# Reshaping a minibinder for a phosphopantetheine-binding protein

The target, a phosphopantetheine-binding protein: MAEHEEVVNAVVARLRELLPDTPVDELTEDRDLRDFAAFDSLGVLELLVWLEGRFSVSIPDEELIVDNFTTVGKMADYVVARSSTAVVD

The starting design, an 88-residue minibinder: SVEENEREVQEALDRAKALTEEKVTVGKDELLNLIEELKARPEMAPFAVMRRLYKFVTEEIGDNISPEAREGFSAILEEIFKIAARAK

Predicted complex (target, then binder):
Amino acid sequence: MAEHEEVVNAVVARLRELLPDTPVDELTEDRDLRDFAAFDSLGVLELLVWLEGRFSVSIPDEELIVDNFTTVGKMADYVVARSSTAVVD
Amino acid sequence: SVEENEREVQEALDRAKALTEEKVTVGKDELLNLIEELKARPEMAPFAVMRRLYKFVTEEIGDNISPEAREGFSAILEEIFKIAARAK
């Protein structure tokens, strides 16, 4: 079972790899990731693919909606919700 | 408007097919097969279509695709993203 804080920290760590020139204090839970010039909607997709592997979650095609995944907090919320239903398997 | 978004995704997939036929040599047959699979599912959400194409181009073909073809796929993926943003 993944905790919200654990997911936030892991996503921020990944973002530091993807955005090495971005100050870490700009990588807040509520910041819209599309605000970073070096990070576009394809970057959000790349991060989501990594997220699925890191936390063993699968985002169904019908739930893959851009607005659900534009912030670190939203990504963490999604993982926590899916982990509580997917933990048994 | 769902029907219009589906048509726009089909048109983007047609452009992906043409780009693949013209500019892709490594992984060409596999990419063409993926594009046909995506075209056969017009109800598929545009962002999911984008996810499948993105993963194949970046993970399966990787750096073996020419810069010109990569640029062309990037443009197609951005167009599908815009459709996805409207469709919600």

The site on the target was a hydrophobic patch, including L42, L45, L48, V49, L64, I65 and V66, bordered by acidic residues such as D40, E52, D61 and D67. The binder met it with helices 3 and 4. Binder residues F47, M50, Y54, L77 and F81 rested on the patch, while R51, R52 and K88 formed salt bridges with its border.

All structures and binding outcomes here were computed, with no experimental measurements.

## 1. A48H/Y54M

Judged against the starting design, A48H/Y54M weakened predicted binding. Both positions lay in binder helix 3, where A48 sat against target D61 and Y54 covered target L42, L45 and E46. Histidine needs more room than alanine, and methionine gives up tyrosine's broad ring. Either could have hurt, but the variant had no reliable modelled pose to inspect. The start remained the working design.

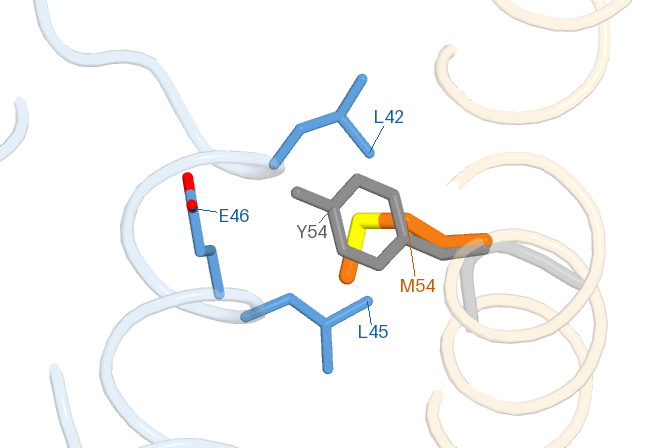
Y54M, overlaid on the earlier pose near target L42, L45 and E46, with the old side chain gray, the new one orange and target residues blue. Only one of the repeated predictions is pictured each time, with dashes for its possible hydrogen bonds; only those that persist from model to model count as bonds in the text.

## 2. M44R

With M44R in place, the binder was predicted to underperform the working design. Binder M44, in a loop, only grazed target D61. An arginine might seem a natural partner for that acid, but the complex could not be modelled with confidence, so the contacts left the loss unexplained. Methionine stayed.

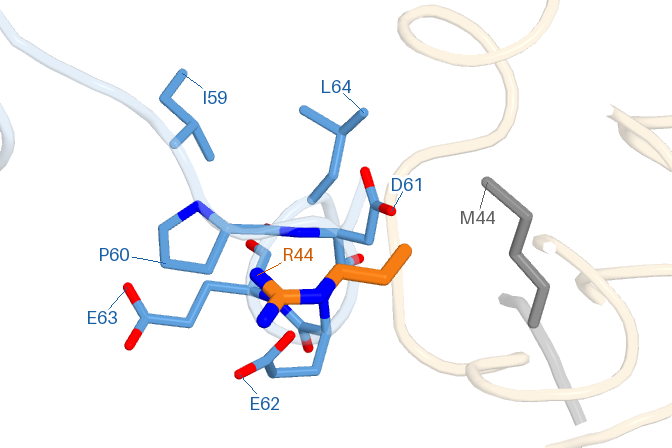
M44R, overlaid on the earlier pose beside the target stretch from I59 to L64.

## 3. A48I/R52H

A48I/R52H made for an inferior binder in the predictions and was dropped. Both helix 3 residues had faced target D61, with A48 nestled against it and R52 forming a salt bridge. The variant's placement was uncertain, but it plausibly suffered from added bulk, the loss of a dependable positive charge, or both.

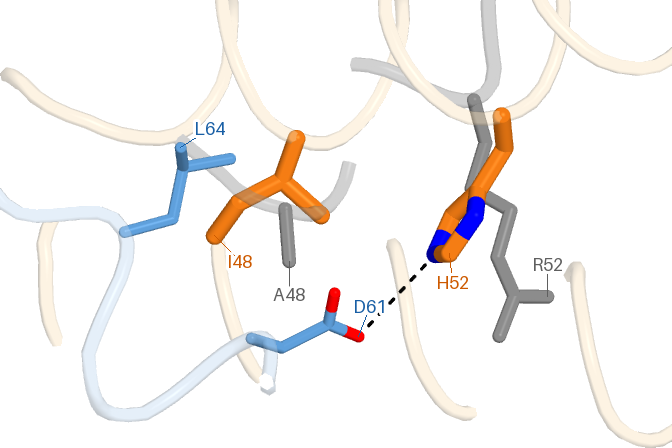
A48I/R52H with target D61 and L64.

## 4. R51D/E78R

R51D/E78R made the design bind worse in the model. Binder R51 had lain against target L45 and L64, formed salt bridges with E52 and D61, and hydrogen-bonded to the backbone of I59. Aspartate probably put a repelling charge among those acids. On binder helix 4, E78R removed a negative charge near target D40, which looked attractive on paper. No trustworthy pose emerged, the two effects could not be separated, and neither replacement was kept.

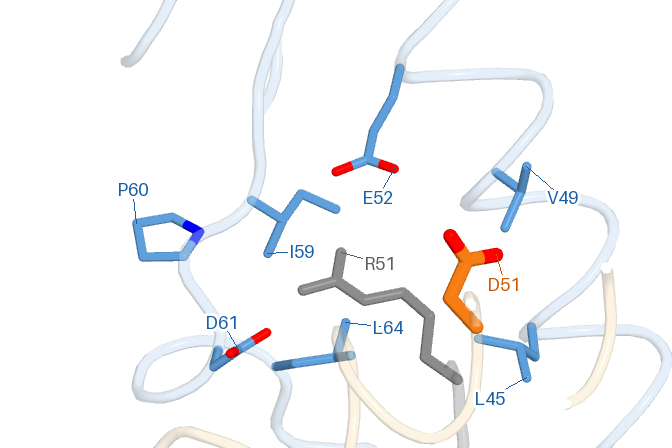
R51D, overlaid on the earlier pose among target L45, E52, I59, D61 and L64.

## 5. R51H

Next came R51H, and predicted binding improved. The histidine kept the packing against target L45 and L64 and made a hydrogen bond to E52, giving up arginine's salt bridges and backbone bond. Meanwhile, binder R41 gained a salt bridge with target D61.

A compact polar ring may have suited this boundary between oily and acidic surfaces, especially with another residue pairing with D61. This variant became the working design.

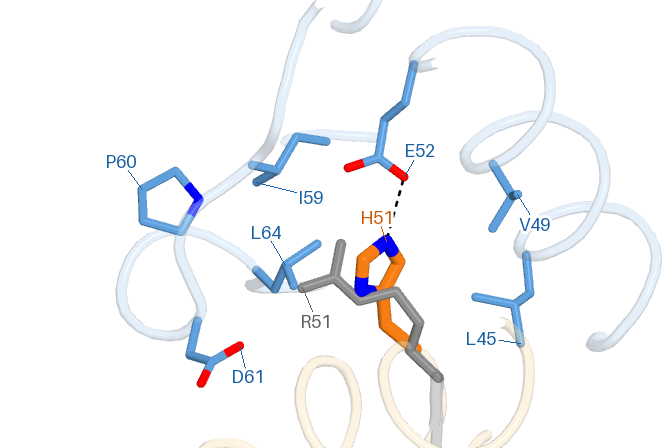
R51H among target L45, E52, I59, D61 and L64.

## 6. K55R/K88R

Predicted affinity with K55R/K88R showed no real departure from the working design. At binder position 55, arginine did what lysine had done, touching target V49 and pairing with E52. At the binder's C-terminus, K88 had only brushed target I65, and R88 landed near the similarly charged target R34. Neither added an obviously useful interaction, and both lysines stayed.

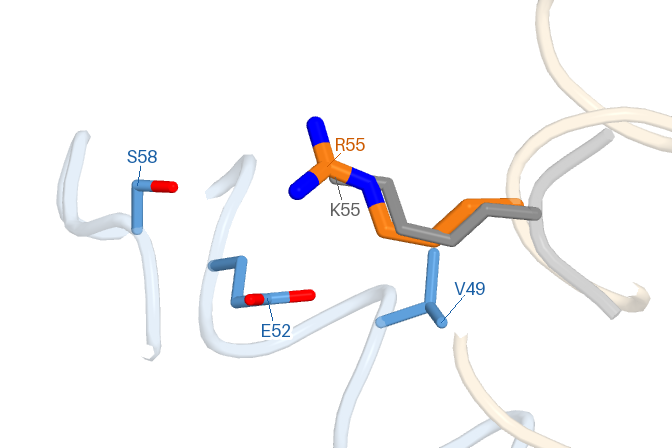
K55R with target V49, E52 and S58.

## 7. A48L/Y54F

Compared with the working design, A48L/Y54F greatly diminished predicted binding. Binder A48 had been tucked against target D61 and L64, where leucine may have been too large. Binder Y54 had contacted target L45, E46 and V49, and phenylalanine kept its ring but removed the hydroxyl. The variant could not be placed reliably, and the pairing left each replacement's share of the loss unclear. Both were discarded.

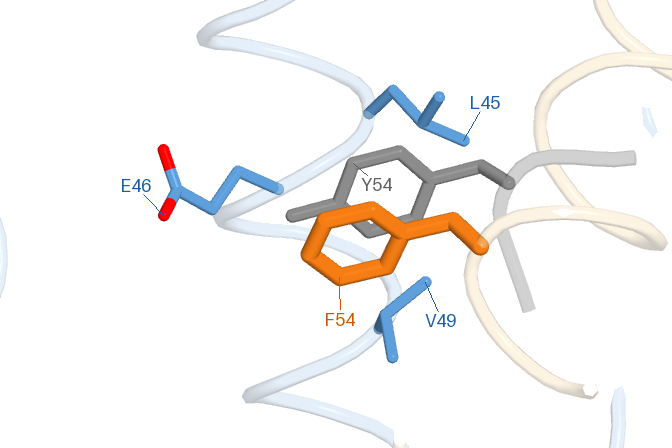
Y54F with target L45, E46 and V49.

## 8. A48I

With A48I alone, the binder fell short of the working design in the predictions. Again there was no dependable pose, but this time the loss belonged to a single replacement. Alanine's methyl group probably filled the available space against target D61 and L64, leaving little room for a branched side chain. Crowding could also have contributed in the earlier pairs that enlarged this position. Alanine was retained.

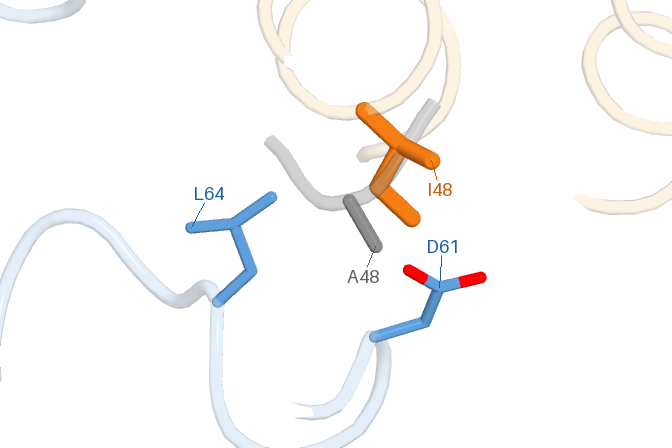
A48I with target D61 and L64.

## 9. F47L/F81W

In terms of predicted binding, F47L/F81W was far superior to the working design. On helix 3, L47 touched the same target residues as the phenylalanine had: L48, L64, I65 and V66. On helix 4, F81 had rested only on target S41, whereas W81 spread across R34, F39, D40, S41 and V44 and hydrogen-bonded to the backbone of F39.

Nearby packing shifted too. Binder M50 reached target S41, binder Y54 traded target E46 for L42, and target L45 gained binder L77 while losing H51. Tryptophan's larger ring and NH donor offered a tempting explanation for the gain, though neither replacement was tested alone. Both entered the working design.

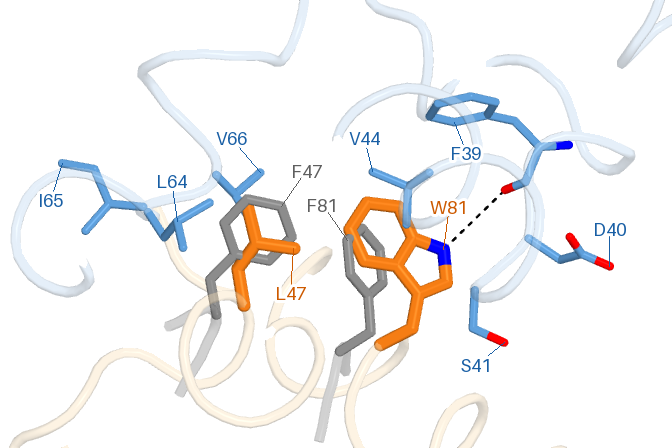
F47L/F81W with target F39, D40, S41, V44, L64, I65 and V66.

## 10. E60K/A85L

E60K/A85L left the design binding about the same in the model. Binder position 60 had no lasting contact with the target as either residue. On helix 4, A85 had touched target R34 and hydrogen-bonded to it through the backbone; leucine kept only the packing. Binder W81 exchanged target R34 for V66, and binder Y54 regained target E46. The gains and losses may have cancelled, and the pair was not adopted.

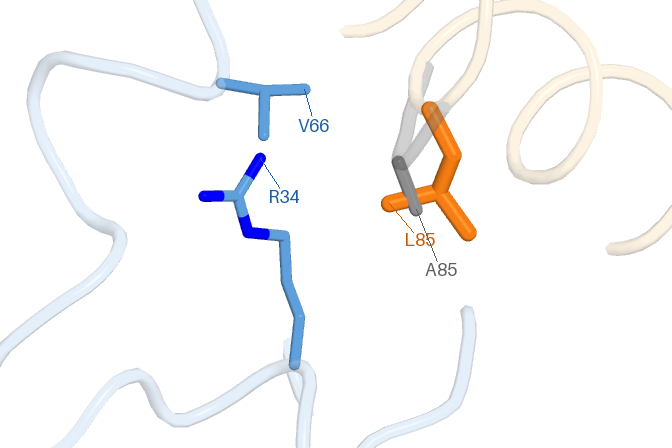
A85L with target R34 and V66.

## 11. R70W/K88S

When R70W/K88S was introduced, computed binding improved. Neither original residue had engaged the target consistently in the working design. Now W70, on helix 4, lay against target L42, extending the cover over the hydrophobic patch. The terminal S88 hydrogen-bonded to target R34 and sat against V66 and D67, and binder W81 also picked up target V66.

A small, neutral hydroxyl group plausibly made a better neighbour for an arginine than lysine did, though either replacement could have driven the gain. Both were carried forward.

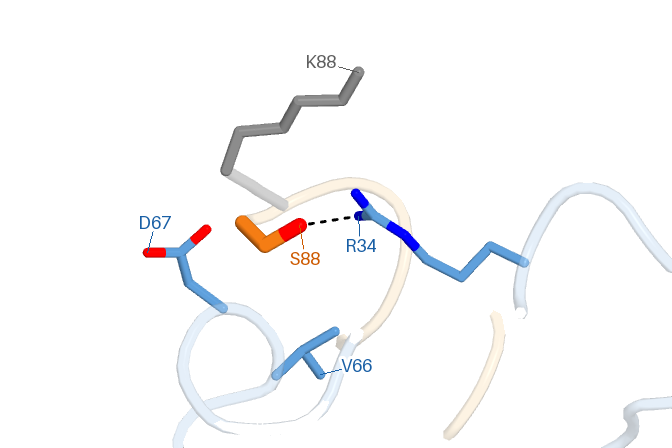
K88S with target R34, V66 and D67.

## 12. K55Q/E59K

Expected affinity with K55Q/E59K stayed roughly level with the working design. Binder K55 had leaned on target V49, while glutamine only skimmed V49 and E52. Further along helix 3, E59 had a marginal contact with target V49 that lysine did not maintain. This edge of the interface seemed tolerant of these polar replacements, and the working design stood.

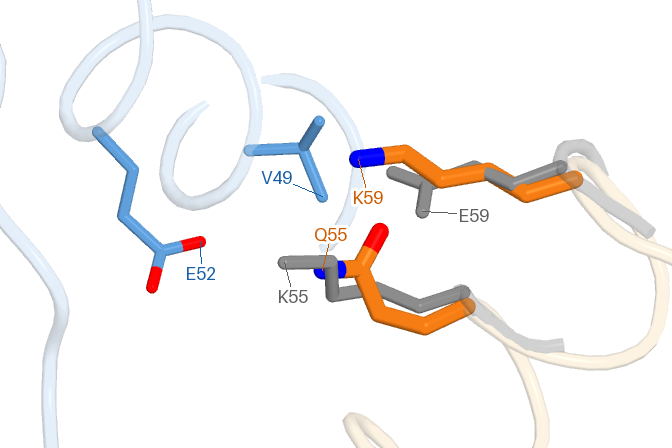
K55Q/E59K with target V49 and E52.

## 13. R52H/K55W

Set against the working design, R52H/K55W reduced predicted binding. H52 still touched target D61, but a hydrogen bond took the place of the salt bridge. W55 found no stable contact, losing lysine's packing on target V49. Binder M44 also slipped off target D61, although binder Y54 gained target E46. Weaker charge pairing, lost packing or both could explain the decline, and the variant was set aside.

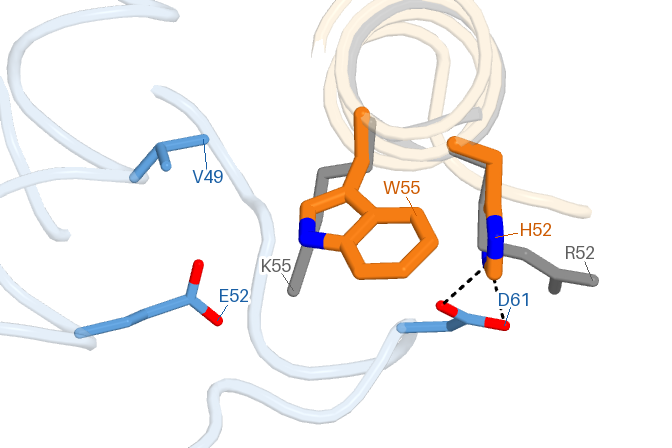
R52H/K55W with target V49, E52 and D61.

## 14. L47S/S88R

Carrying L47S/S88R, the binder was predicted to trail the working design by a wide margin. Binder L47 had sat among target L48, L64, I65 and V66, a greasy cluster that a small polar serine would cover poorly. S88R replaced a hydrogen-bond partner of target R34 with a like charge. Without a credible pose, both explanations remained inferences. Neither replacement was kept.

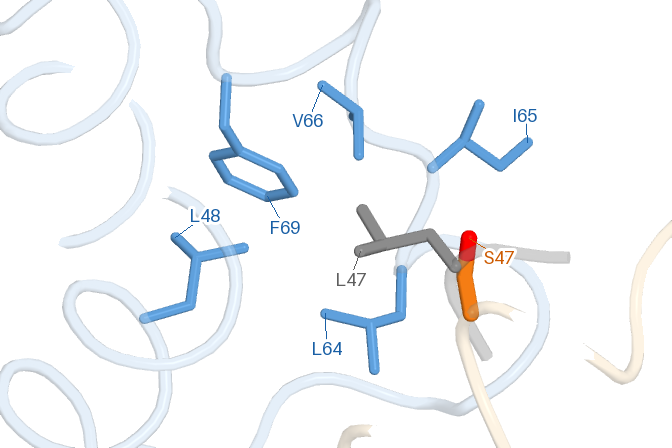
L47S with target L48, L64, I65, V66 and F69.

## 15. A48I

Tried on the current working design, A48I made the binder far inferior in predicted binding. Isoleucine still touched target D61 and L64, but its neighbours suffered. Binder R41 lost its salt bridge with target D61, binder M44 lost contact with the same residue, and binder W81 came off target F39. Binder Y54 did gain target E46.

The extra bulk appeared to disturb the fit well beyond its own position, consistent with the earlier variants at 48. Alanine stayed.

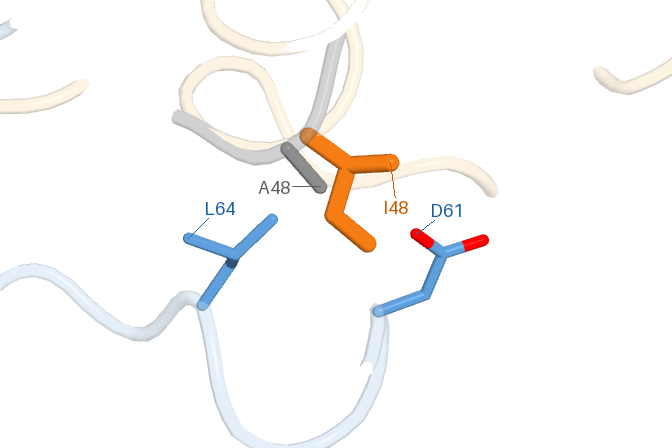
A48I beside target D61 and L64.

## 16. E78L

E78L made the design bind worse in the model. Binder E78 sat near the like-charged target D40, but it also hydrogen-bonded with target S41 through side-chain and backbone atoms. Leucine kept only the packing on S41. Target R34 also lost its contact with binder W81 and its hydrogen bond to A85, while binder Y54 gained target E46. Glutamate's hydrogen bonds presumably outweighed any repulsion, and it was retained.

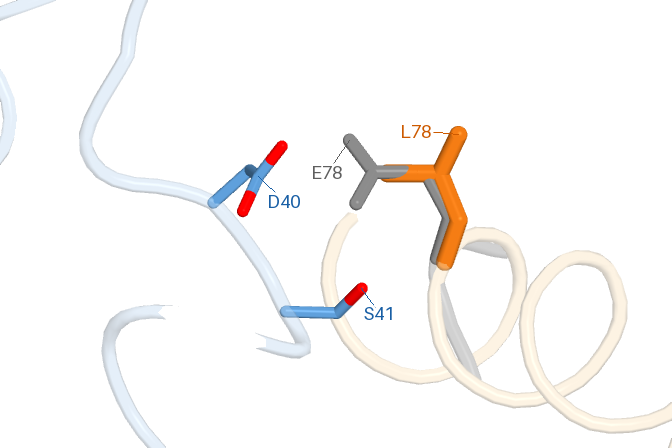
E78L with target D40 and S41.

## What this target wants from a binder

The best design combined F47L/R51H/R70W/F81W/K88S. It was predicted to bind far better than the start, with a confidently modelled interface.

Its sequence: SVEENEREVQEALDRAKALTEEKVTVGKDELLNLIEELKARPEMAPLAVMHRLYKFVTEEIGDNISPEAWEGFSAILEEIWKIAARAS

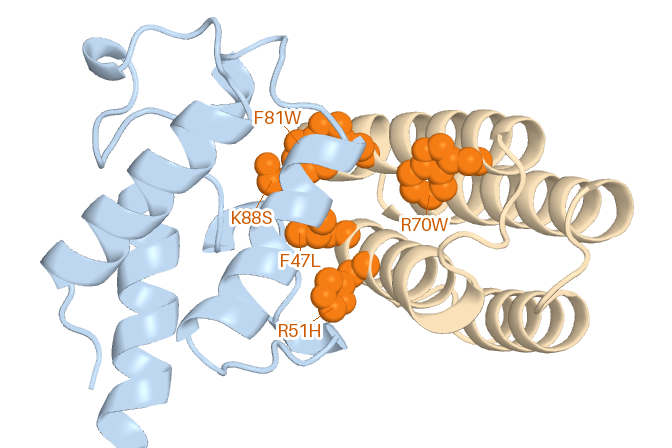
The final complex, with the target pale blue, the binder pale orange and side chains that differ from the start shown as orange spheres.

The predictions favored broad hydrophobic cover at the centre of the site. Binder L47 sat in the cluster of target L48, L64, I65 and V66, while binder M50, Y54, W70 and L77 covered the helix carrying target L42 and L45. Tryptophan at binder position 81 combined wide packing with a hydrogen bond to the backbone of target F39.

Around that centre, they favored well-matched polar partners: binder R41 and R52 for target D61, binder H51 for target E52, binder E78 for target S41, and binder S88 and the A85 backbone for target R34. Binder positions 55, 59 and 60 tolerated the polar replacements tried.

The clearest things to avoid were extra bulk at binder position 48, where alanine fared best, arginine at 44 and leucine at 78. Paired replacements also cautioned, less directly, against a small polar residue at 47, an acid at 51 and giving up the positive charge at 52.